Researcher: The target is a DUF3775 domain-containing protein from Pseudomonadota, possibly just one domain of it: MLKALRTEDALAIAEVSRRRSRDEQAMAQYLGIGRGRAPVKEAPLEGTLLRRSDALDLEAFESEERQRLEAAIAQLSPEARRELIALIWLVQRPLLSFEAALRRTRRIPQTAQTSYLMGIRLERYIAEGLCKLGRSGA

The starting binder is this nanobody: EVQLQASGGGLVQPGGSLRLSCAASGIIVDLVDMSWYRQAPGKQREVVATIPVGFDPDYQDSVEGRFTISRDMAKNTVYLQMNSLKPEDTAVYFCNATEFGYDEKNYWGQGTQVTVSS

Here is the predicted structure of the unmutated complex.
């Protein structure tokens, strides 16, 4: 059972992450790049959208959903962030128990937990992780 | 193109040993999660052992202490050493590689049959 992370907070984070992922995918399609590469620079501009996007890579693109996601994660206690990471790892590594996953989260410093989580499409893991945790009785 | 080639299966008596090999090309075995799965007739495929990037291996309870997963960087190969084999270990064994990035990618090898029978 989760001790610090509330289920409702986890599910809310998943929804914000879904919206962030959609925004980033839409921007990548607009710029003609894949996720994780710098945007194409100095394209001839038509209309105002390209002029507003002088950013040189997608990671520097600030969306409202990205900002909301970061704030939501940062507002969690360090223990709640560890539980969120463990929940993700419970899905990613089917042989881990939740308790073993939680112990392994100590390898991620508290100062890196938010940035670690921001690099993951959290919506892919949170609901399934909650389901697996409920089935195990943990 | 990623390719995983599993081998080393065979017929063995209870209590015996086998070593499965999974040779990889198109990926580096130290940079991805490597797993062995098995599927017995009429059963769902199940994970047996995983060696995650940056962590010690994890094992299914029924094989812990008997099976060992390991990596060999020089040969870009993953092994499953199976000791104290039991009839219930009879299955087709599959090698899996999983890349965790923004999009998760899974790669599977062909199966190799392990049969434990007297």
């Amino acid at each position: 059972m989760l001790k610090a992370l509330r289920t409702e907070d986890a599910l809310a984070i998943a929804e914000v992450s879904r919206r962030r992922s959609r925004d980033e995918q839409a921007m990548a399609q607009y710029l003609g790049i894949g996720r994780g590469r710098a945007p194409v620079k100095e394209a001839p501009l038509e209309g105002t959208l390209l002029r507003r996007s002088d950013a040189l890579d997608l990671e520097a693109f600030e969306s409202e959903e990205r900002q909301r996601l970061e704030a939501a994660i940062a507002q969690l206690s360090p223990e709640a962030r560890r539980e969120l990471i463990a929940l993700i790892w419970l899905v990613q590594r089917p042989l881990l128990s939740f308790e073993a996953a939680l112990r392994r989260t100590r390898r991620i410093p508290q100062t890196a937990q938010t940035s670690y989580l921001m690099g993951i499409r959290l919506e892919r893991y949170i609901a399934e992780g909650l389901c697996k945790l409920g089935r195990s009785g943990a | 193109e990623v390719q995983l080639q599993a081998s080393g299966g065979g017929l063995v008596q209870p209590g015996g040993s086998l070593r499965l090999s999974c040779a990889a090309s198109g990926i580096i075995v130290d940079l991805v999660d490597m797993s062995w799965y098995r599927q017995a007739p009429g059963k769902q495929r199940e994970v047996v052992a995983t060696i995650p990037v940056g962590f010690d291996p994890d094992y299914q309870d029924s094989v812990e202490g008997r099976f060992t997963i390991s990596r060999d960087m020089a040969k870009n190969t993953v092994y499953l050493q199976m000791n104290s084999l039991k009839p219930e270990d009879t299955a087709v064994y599959f090698c899996n590689a999983t890349e965790f990035g923004y999009d998760e990618k899974n790669y599977w090898g062909q199966g190799t049959q392990v049969t434990v029978s007297s």

How does it sit?

Modeller: Every structure and binding effect here is computed, not measured in a laboratory. Numbering runs sequentially along each chain, with no antibody scheme. The binder's CDR2 lies against the target's Trp89, Leu95, Arg104 and Arg107. Asp33 in CDR1 pairs with target Arg93, while framework Val47 rests on target Pro94 and Leu95. CDR3 reaches the target's Ser21, Glu24, Gln92, Arg121, Arg124 and Tyr125. Each step changes the reference, meaning the best design so far, and is compared with it.

Researcher: What happens with F55H and Y102R together?

Modeller: Phe55 in CDR2 packs against target Trp89, Arg104 and Arg107. Tyr102 in CDR3 hydrogen-bonds to target Ser21 and Glu24 and leans on Arg121. The variant is predicted to bind worse and has no reliable placement. Either aromatic residue could matter, since both change at once.

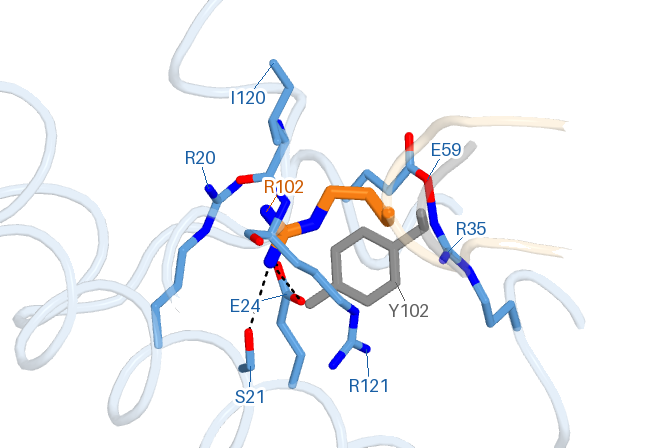
Y102R near target Ser21, Glu24 and Arg121, with the old side chain gray, the new one orange and the target's residues blue. Only one of the repeated predictions is pictured each time, with dashes for its possible hydrogen bonds; only those that persist from model to model count as bonds in the text.

Researcher: And E104P, in CDR3?

Modeller: The binder's Glu104 hydrogen-bonds to target Tyr125. With proline it comes out behind in the prediction, and its position is uncertain. Proline's side chain cannot make that bond, and it may also constrain the loop.

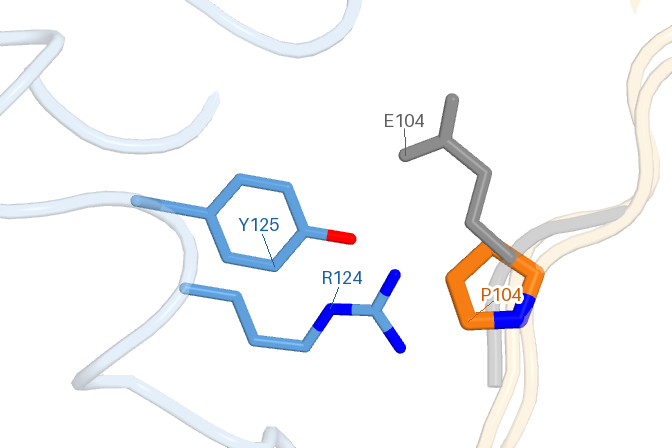
E104P overlaid on the reference pose, beside target Arg124 and Tyr125.

Researcher: What about F100L?

Modeller: Phe100 in CDR3 rests against target Gln92. Predicted binding is about the same, so the reference stays. Leucine keeps that contact, and the binder's Tyr102 gains one with target Ile120. An aromatic ring seems dispensable here.

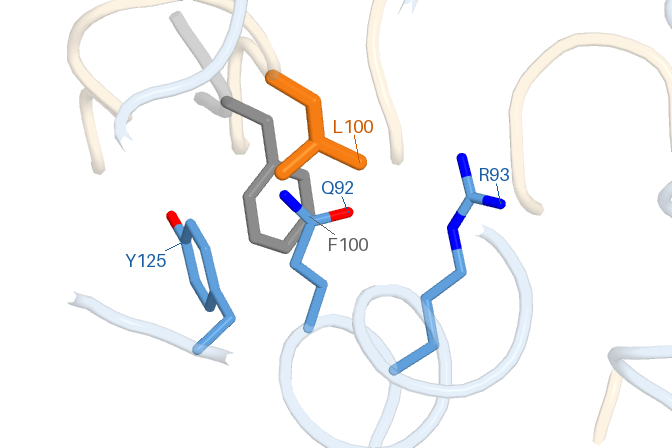
F100L with target Gln92, Arg93 and Tyr125.

Researcher: Suppose Y102I is paired with D103I.

Modeller: Tyr102 bonds to target Ser21 and Glu24, and its neighbour Asp103 forms salt bridges with target Arg121 and Arg124. This design is far less likely to bind, by the model, and finds no convincing pose. Isoleucine side chains offer neither hydrogen bonds nor charge, which probably suits this polar patch poorly, though the two effects can't be separated.

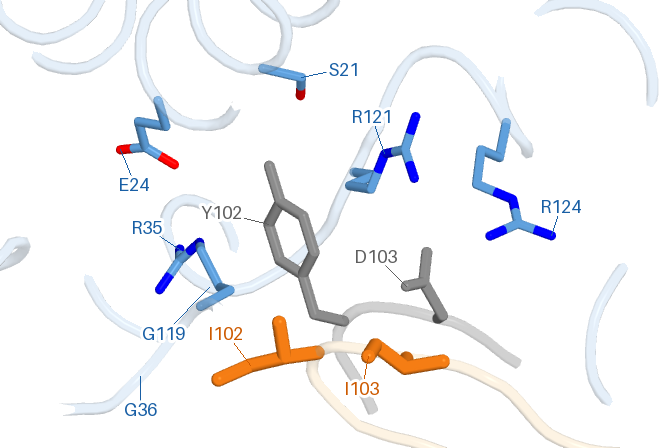
Y102I and D103I overlaid on the reference pose, near target Ser21, Glu24, Arg121 and Arg124.

Researcher: How does E104L fare?

Modeller: It replaces the glutamate bonded to target Tyr125, and is predicted to bind more weakly, with no dependable pose. Leucine lacks proline's backbone restrictions, so their shared loss of the carboxylate is the likelier explanation.

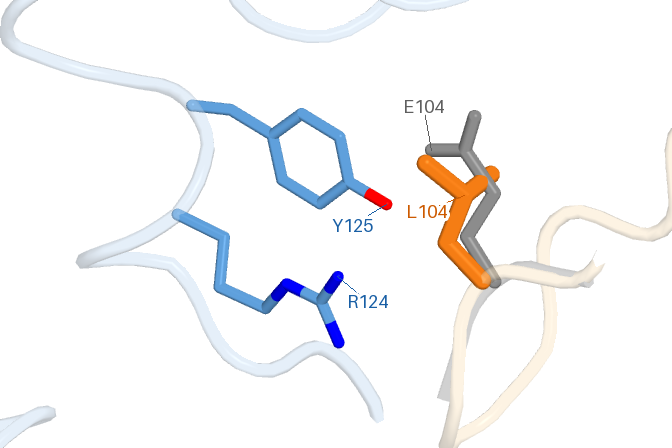
E104L overlaid on the reference pose, beside target Arg124 and Tyr125.

Researcher: What does D56E do?

Modeller: Asp56 in CDR2 hydrogen-bonds through its backbone to target Arg104. The variant is predicted to bind more tightly and becomes the reference. Glutamate keeps the bond, packs against that arginine, and forms salt bridges with both it and target Arg107. One extra methylene apparently brings the charge within reach.

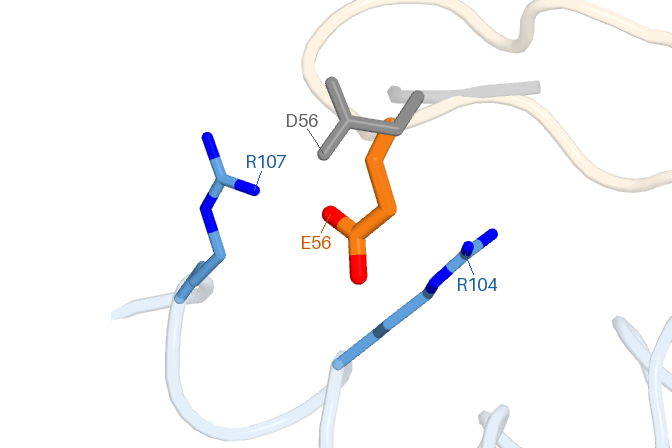
D56E with target Arg104 and Arg107.

Researcher: And D58K, nearby in CDR2?

Modeller: Asp58 touches target Leu95 and forms a salt bridge with target Arg104. Lysine falls far behind in the prediction, leaving the placement unresolved. It removes the bridge and probably adds repulsion among the target's arginines.

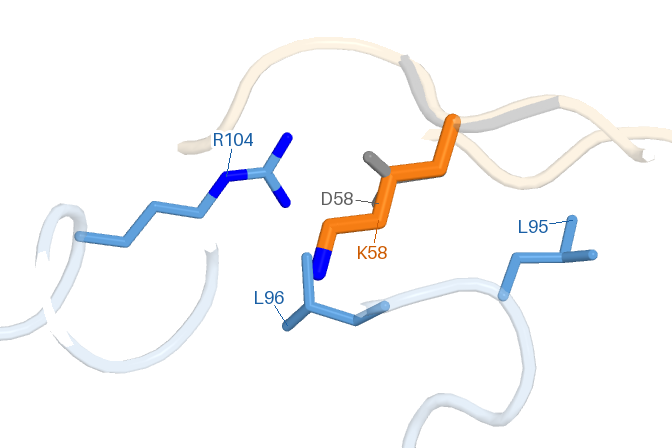
D58K overlaid on the reference pose, near target Leu95, Leu96 and Arg104.

Researcher: Take G101S with Y102S.

Modeller: Gly101 in CDR3 only grazes target Gly119. Tyr102 makes a backbone hydrogen bond with that same target glycine, besides contacting Ser21, Glu24 and Arg121. The pair is predicted to bind worse and cannot be placed with confidence. Serine may be too short to stand in for tyrosine, or the loop may need glycine's flexibility.

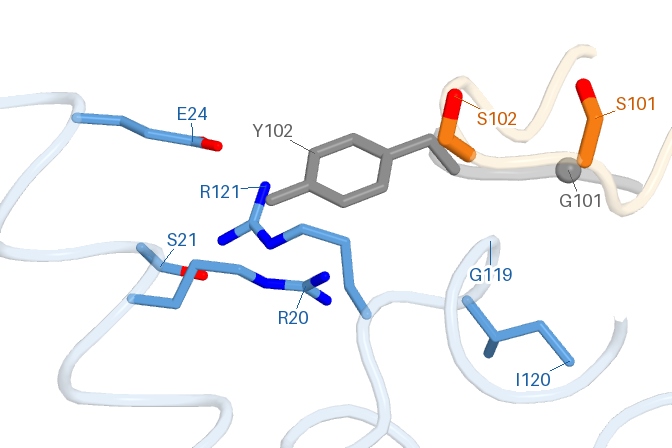
G101S and Y102S near target Ser21, Glu24, Gly119 and Arg121.

Researcher: How about D33W with E99D?

Modeller: Asp33 in CDR1 has the salt bridge to target Arg93, while Glu99 in CDR3 makes no lasting target contact. This design is predicted to bind far better and is the new reference. Trp33 packs on target Gln92 and Arg93, and Asp99 stays out of steady contact.

The binder also shifts. Its Phe55 gains target Ile108, and the backbones of its Glu56 and Pro57 bond to target Arg93 and Arg104 respectively. Contacts lapse between binder Val47 and target Pro94, binder Pro52 and target Arg93, and binder Gly54 and target Arg107. Tryptophan's broad ring plausibly suits an arginine's flat face, but Asp99 could help by shaping CDR3, so the credit belongs to the pair.

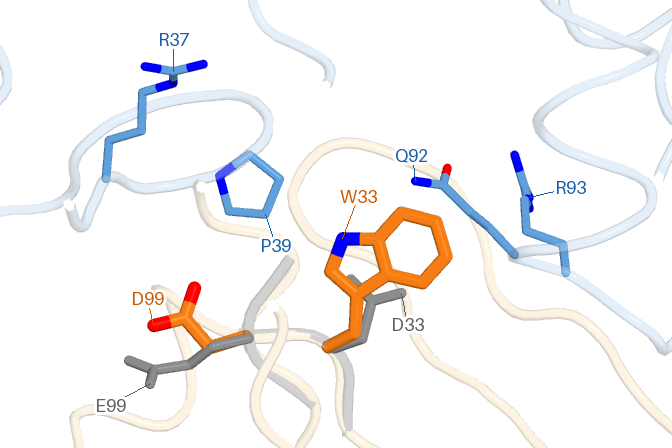
D33W and E99D near target Gln92 and Arg93, with the old binder overlaid on the new pose.

Researcher: What comes of G54K and D58Y?

Modeller: Both are in CDR2. Gly54 brushes target Arg107, while Asp58 now bridges target Arg93 and Arg104 and packs on Leu95 and Leu96. The model makes this variant much less likely to bind and gives it no firm pose. Losing an acid and adding a base beside arginines is a plausible cause, though neither change is isolated.

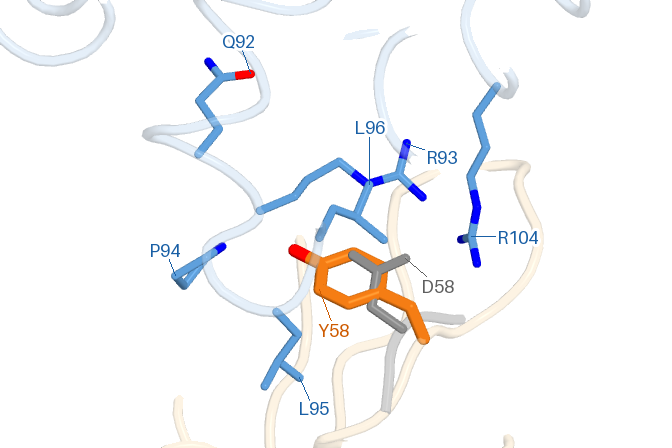
D58Y overlaid on the reference pose, near target Arg93, Leu95, Leu96 and Arg104.

Researcher: And L31F with P57A?

Modeller: Leu31 in CDR1 just reaches target Leu50, and Pro57 in CDR2 bonds through its backbone to target Arg104. The prediction is roughly level, and neither change is kept. In a shifted pose, Phe31 packs on target Leu50, Ala57 preserves the backbone bond, and binder Pro52 regains target Arg93. Extra contact need not mean an advantage.

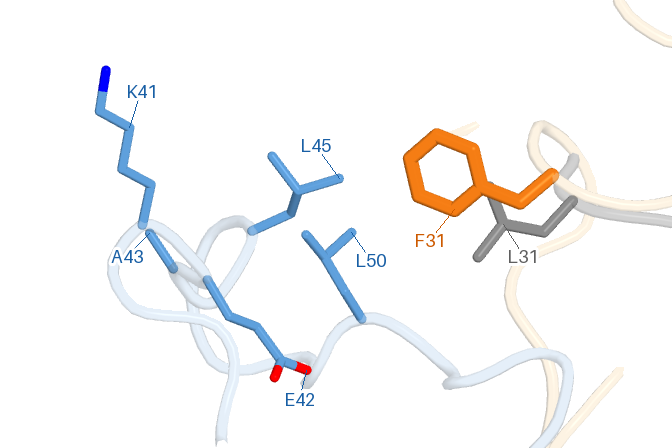
L31F near target Leu45 and Leu50.

Researcher: What does E104P do on this reference?

Modeller: The binder's Glu104 still bonds to target Tyr125. Proline is predicted to bind far more weakly, with no trustworthy placement. That bond seems to matter in the shifted pose too.

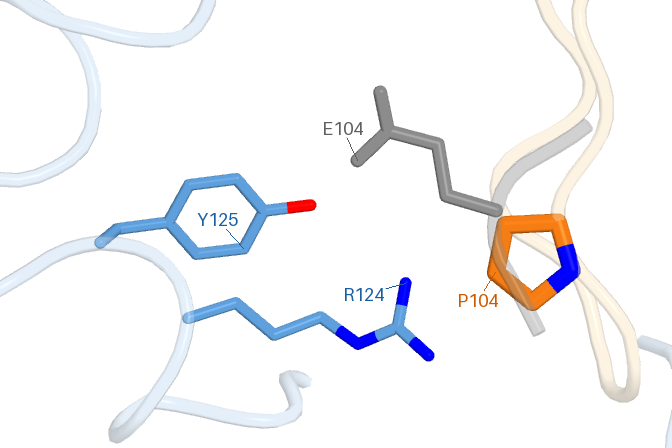
E104P overlaid on the reference pose, near target Arg124 and Tyr125.

Researcher: What about Y102R alone?

Modeller: Tyr102 hydrogen-bonds to target Ser21 and Glu24, packs on Ser21 and Arg121, and makes backbone bonds to Arg121 and Arg124. Arginine leaves predicted binding essentially unchanged and is not adopted. It bonds to target Ser21 and the Ile120 backbone, forms a salt bridge with Glu24, and packs widely, but sits near the like charges of target Arg20 and Arg121. Those effects may cancel. As the pose shifts, the salt bridge to target Arg124 passes from binder Asp103 to binder Glu104. This casts suspicion on F55H in the first step, though the reference differed then.

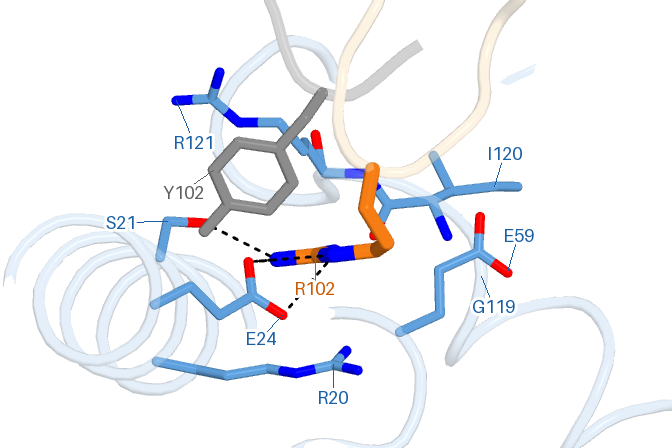
Y102R with target Arg20, Ser21, Glu24, Ile120 and Arg121.

Researcher: And E104L on this reference?

Modeller: Again the glutamate bonded to target Tyr125 is replaced. The design comes out well behind in the prediction. Leucine packs on target Arg124 instead, the pose moves, and binder Asp103 loses its bridge to that arginine. Binder Pro57 also loses its bond to target Arg104. Hydrophobic contact appears a poor substitute for the carboxylate.

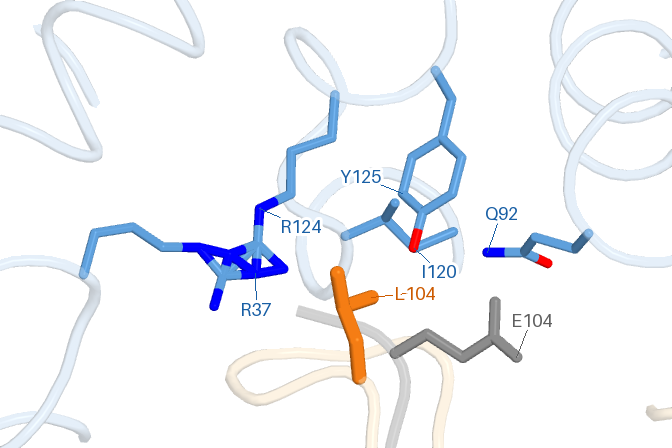
E104L near target Arg124 and Tyr125, with the old binder overlaid on the new pose.

Researcher: How does F100I do?

Modeller: Phe100 now packs on both Gln92 and Tyr125 of the target. Isoleucine is predicted to bind much worse. The pose shifts, and it makes only glancing contact with either residue. Since leucine was tolerated, isoleucine's branching close to the backbone may be the problem, although leucine was tried on the starting design.

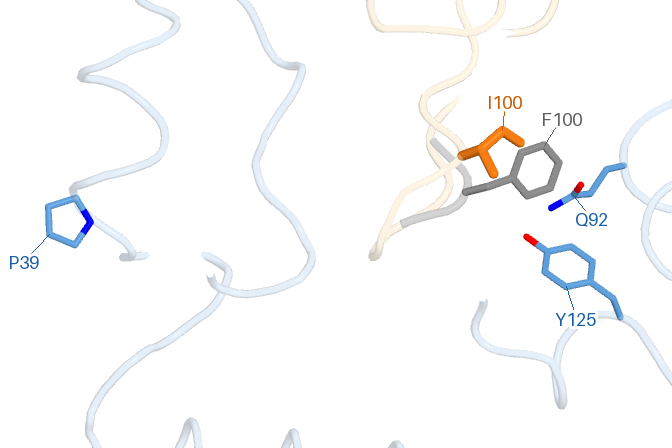
F100I with target Gln92 and Tyr125.

Researcher: What of Y102S by itself?

Modeller: Tyr102 spans target Ser21, Glu24 and Arg121. With serine, the design is far less likely to bind, by the model, and has no settled pose. Given that arginine was tolerated, the position seems to need length as well as hydrogen bonding.

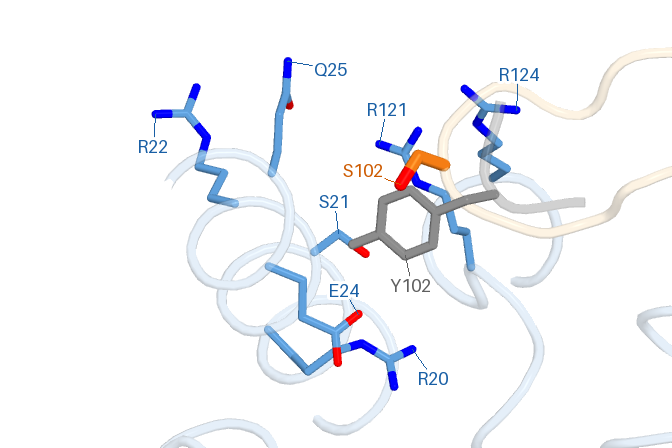
Y102S near target Ser21, Glu24, Arg121 and Arg124.

Researcher: What happens with I28S?

Modeller: Ile28 in CDR1 packs on target Leu50. Serine comes out ahead in the prediction, so this becomes the reference. The pose shifts, and Ser28 has no persistent target contact. The contacts don't explain the gain.

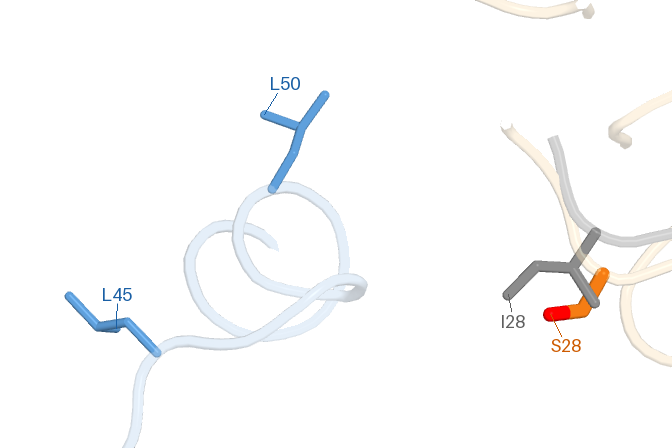
I28S near target Leu45 and Leu50.

Researcher: And Y59E?

Modeller: The binder's Tyr59, in CDR2, only skims target Leu95. Glutamate is predicted to bind far more weakly, and the placement becomes uncertain. So light a contact doesn't account for that, though the tyrosine may support the nanobody's own structure.

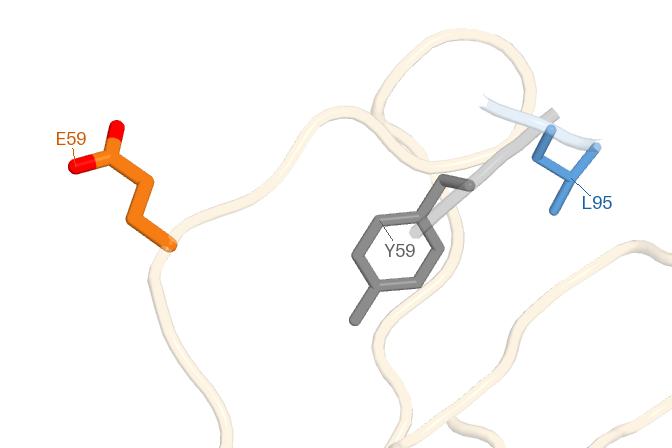
Y59E overlaid on the reference pose, beside target Leu95.

Researcher: Which design is best overall?

Modeller: The one carrying I28S, D33W, D56E and E99D: EVQLQASGGGLVQPGGSLRLSCAASGISVDLVWMSWYRQAPGKQREVVATIPVGFEPDYQDSVEGRFTISRDMAKNTVYLQMNSLKPEDTAVYFCNATDFGYDEKNYWGQGTQVTVSS

It is predicted to bind far better than the starting design, with a confidently modelled interface.

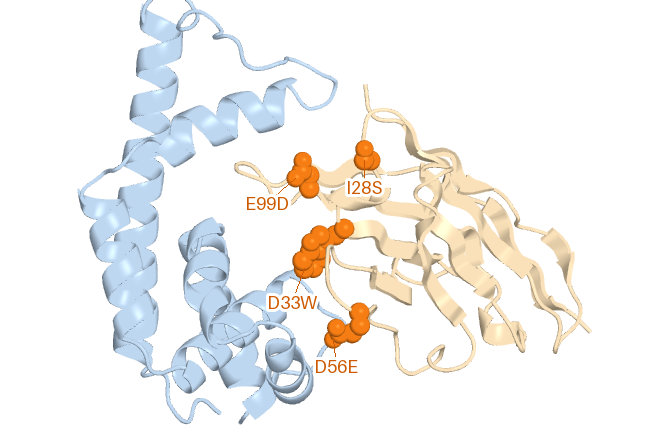
The final complex, with the target pale blue, the binder pale orange and side chains that differ from the start as orange spheres.

Researcher: So what does this target want from a binder?

Modeller: The predictions favor well-placed acids against its arginines, supported by aromatic packing. In CDR2, that means glutamate at 56 to reach target Arg104 and Arg107, aspartate at 58 for target Arg93 and Arg104, and Phe55 against target Trp89, Arg107, Ile108 and Tyr116. In CDR1, they favor Trp33 over target Gln92 and Arg93, tested only alongside binder Asp99, and serine over isoleucine at 28.

In CDR3, they favor phenylalanine at 100 against target Gln92, with leucine tolerated in the starting design, and a long hydrogen-bonding side chain at 102, tyrosine or arginine. Asp103 pairs with target Arg121, and Glu104 serves target Arg124 and Tyr125.

They argue against lysine at the binder's 58, proline or leucine at 104, isoleucine at 100 and serine at 102. Glutamate at 59 also fares badly, so even on this arginine-rich surface, negative charge is favored only in particular places.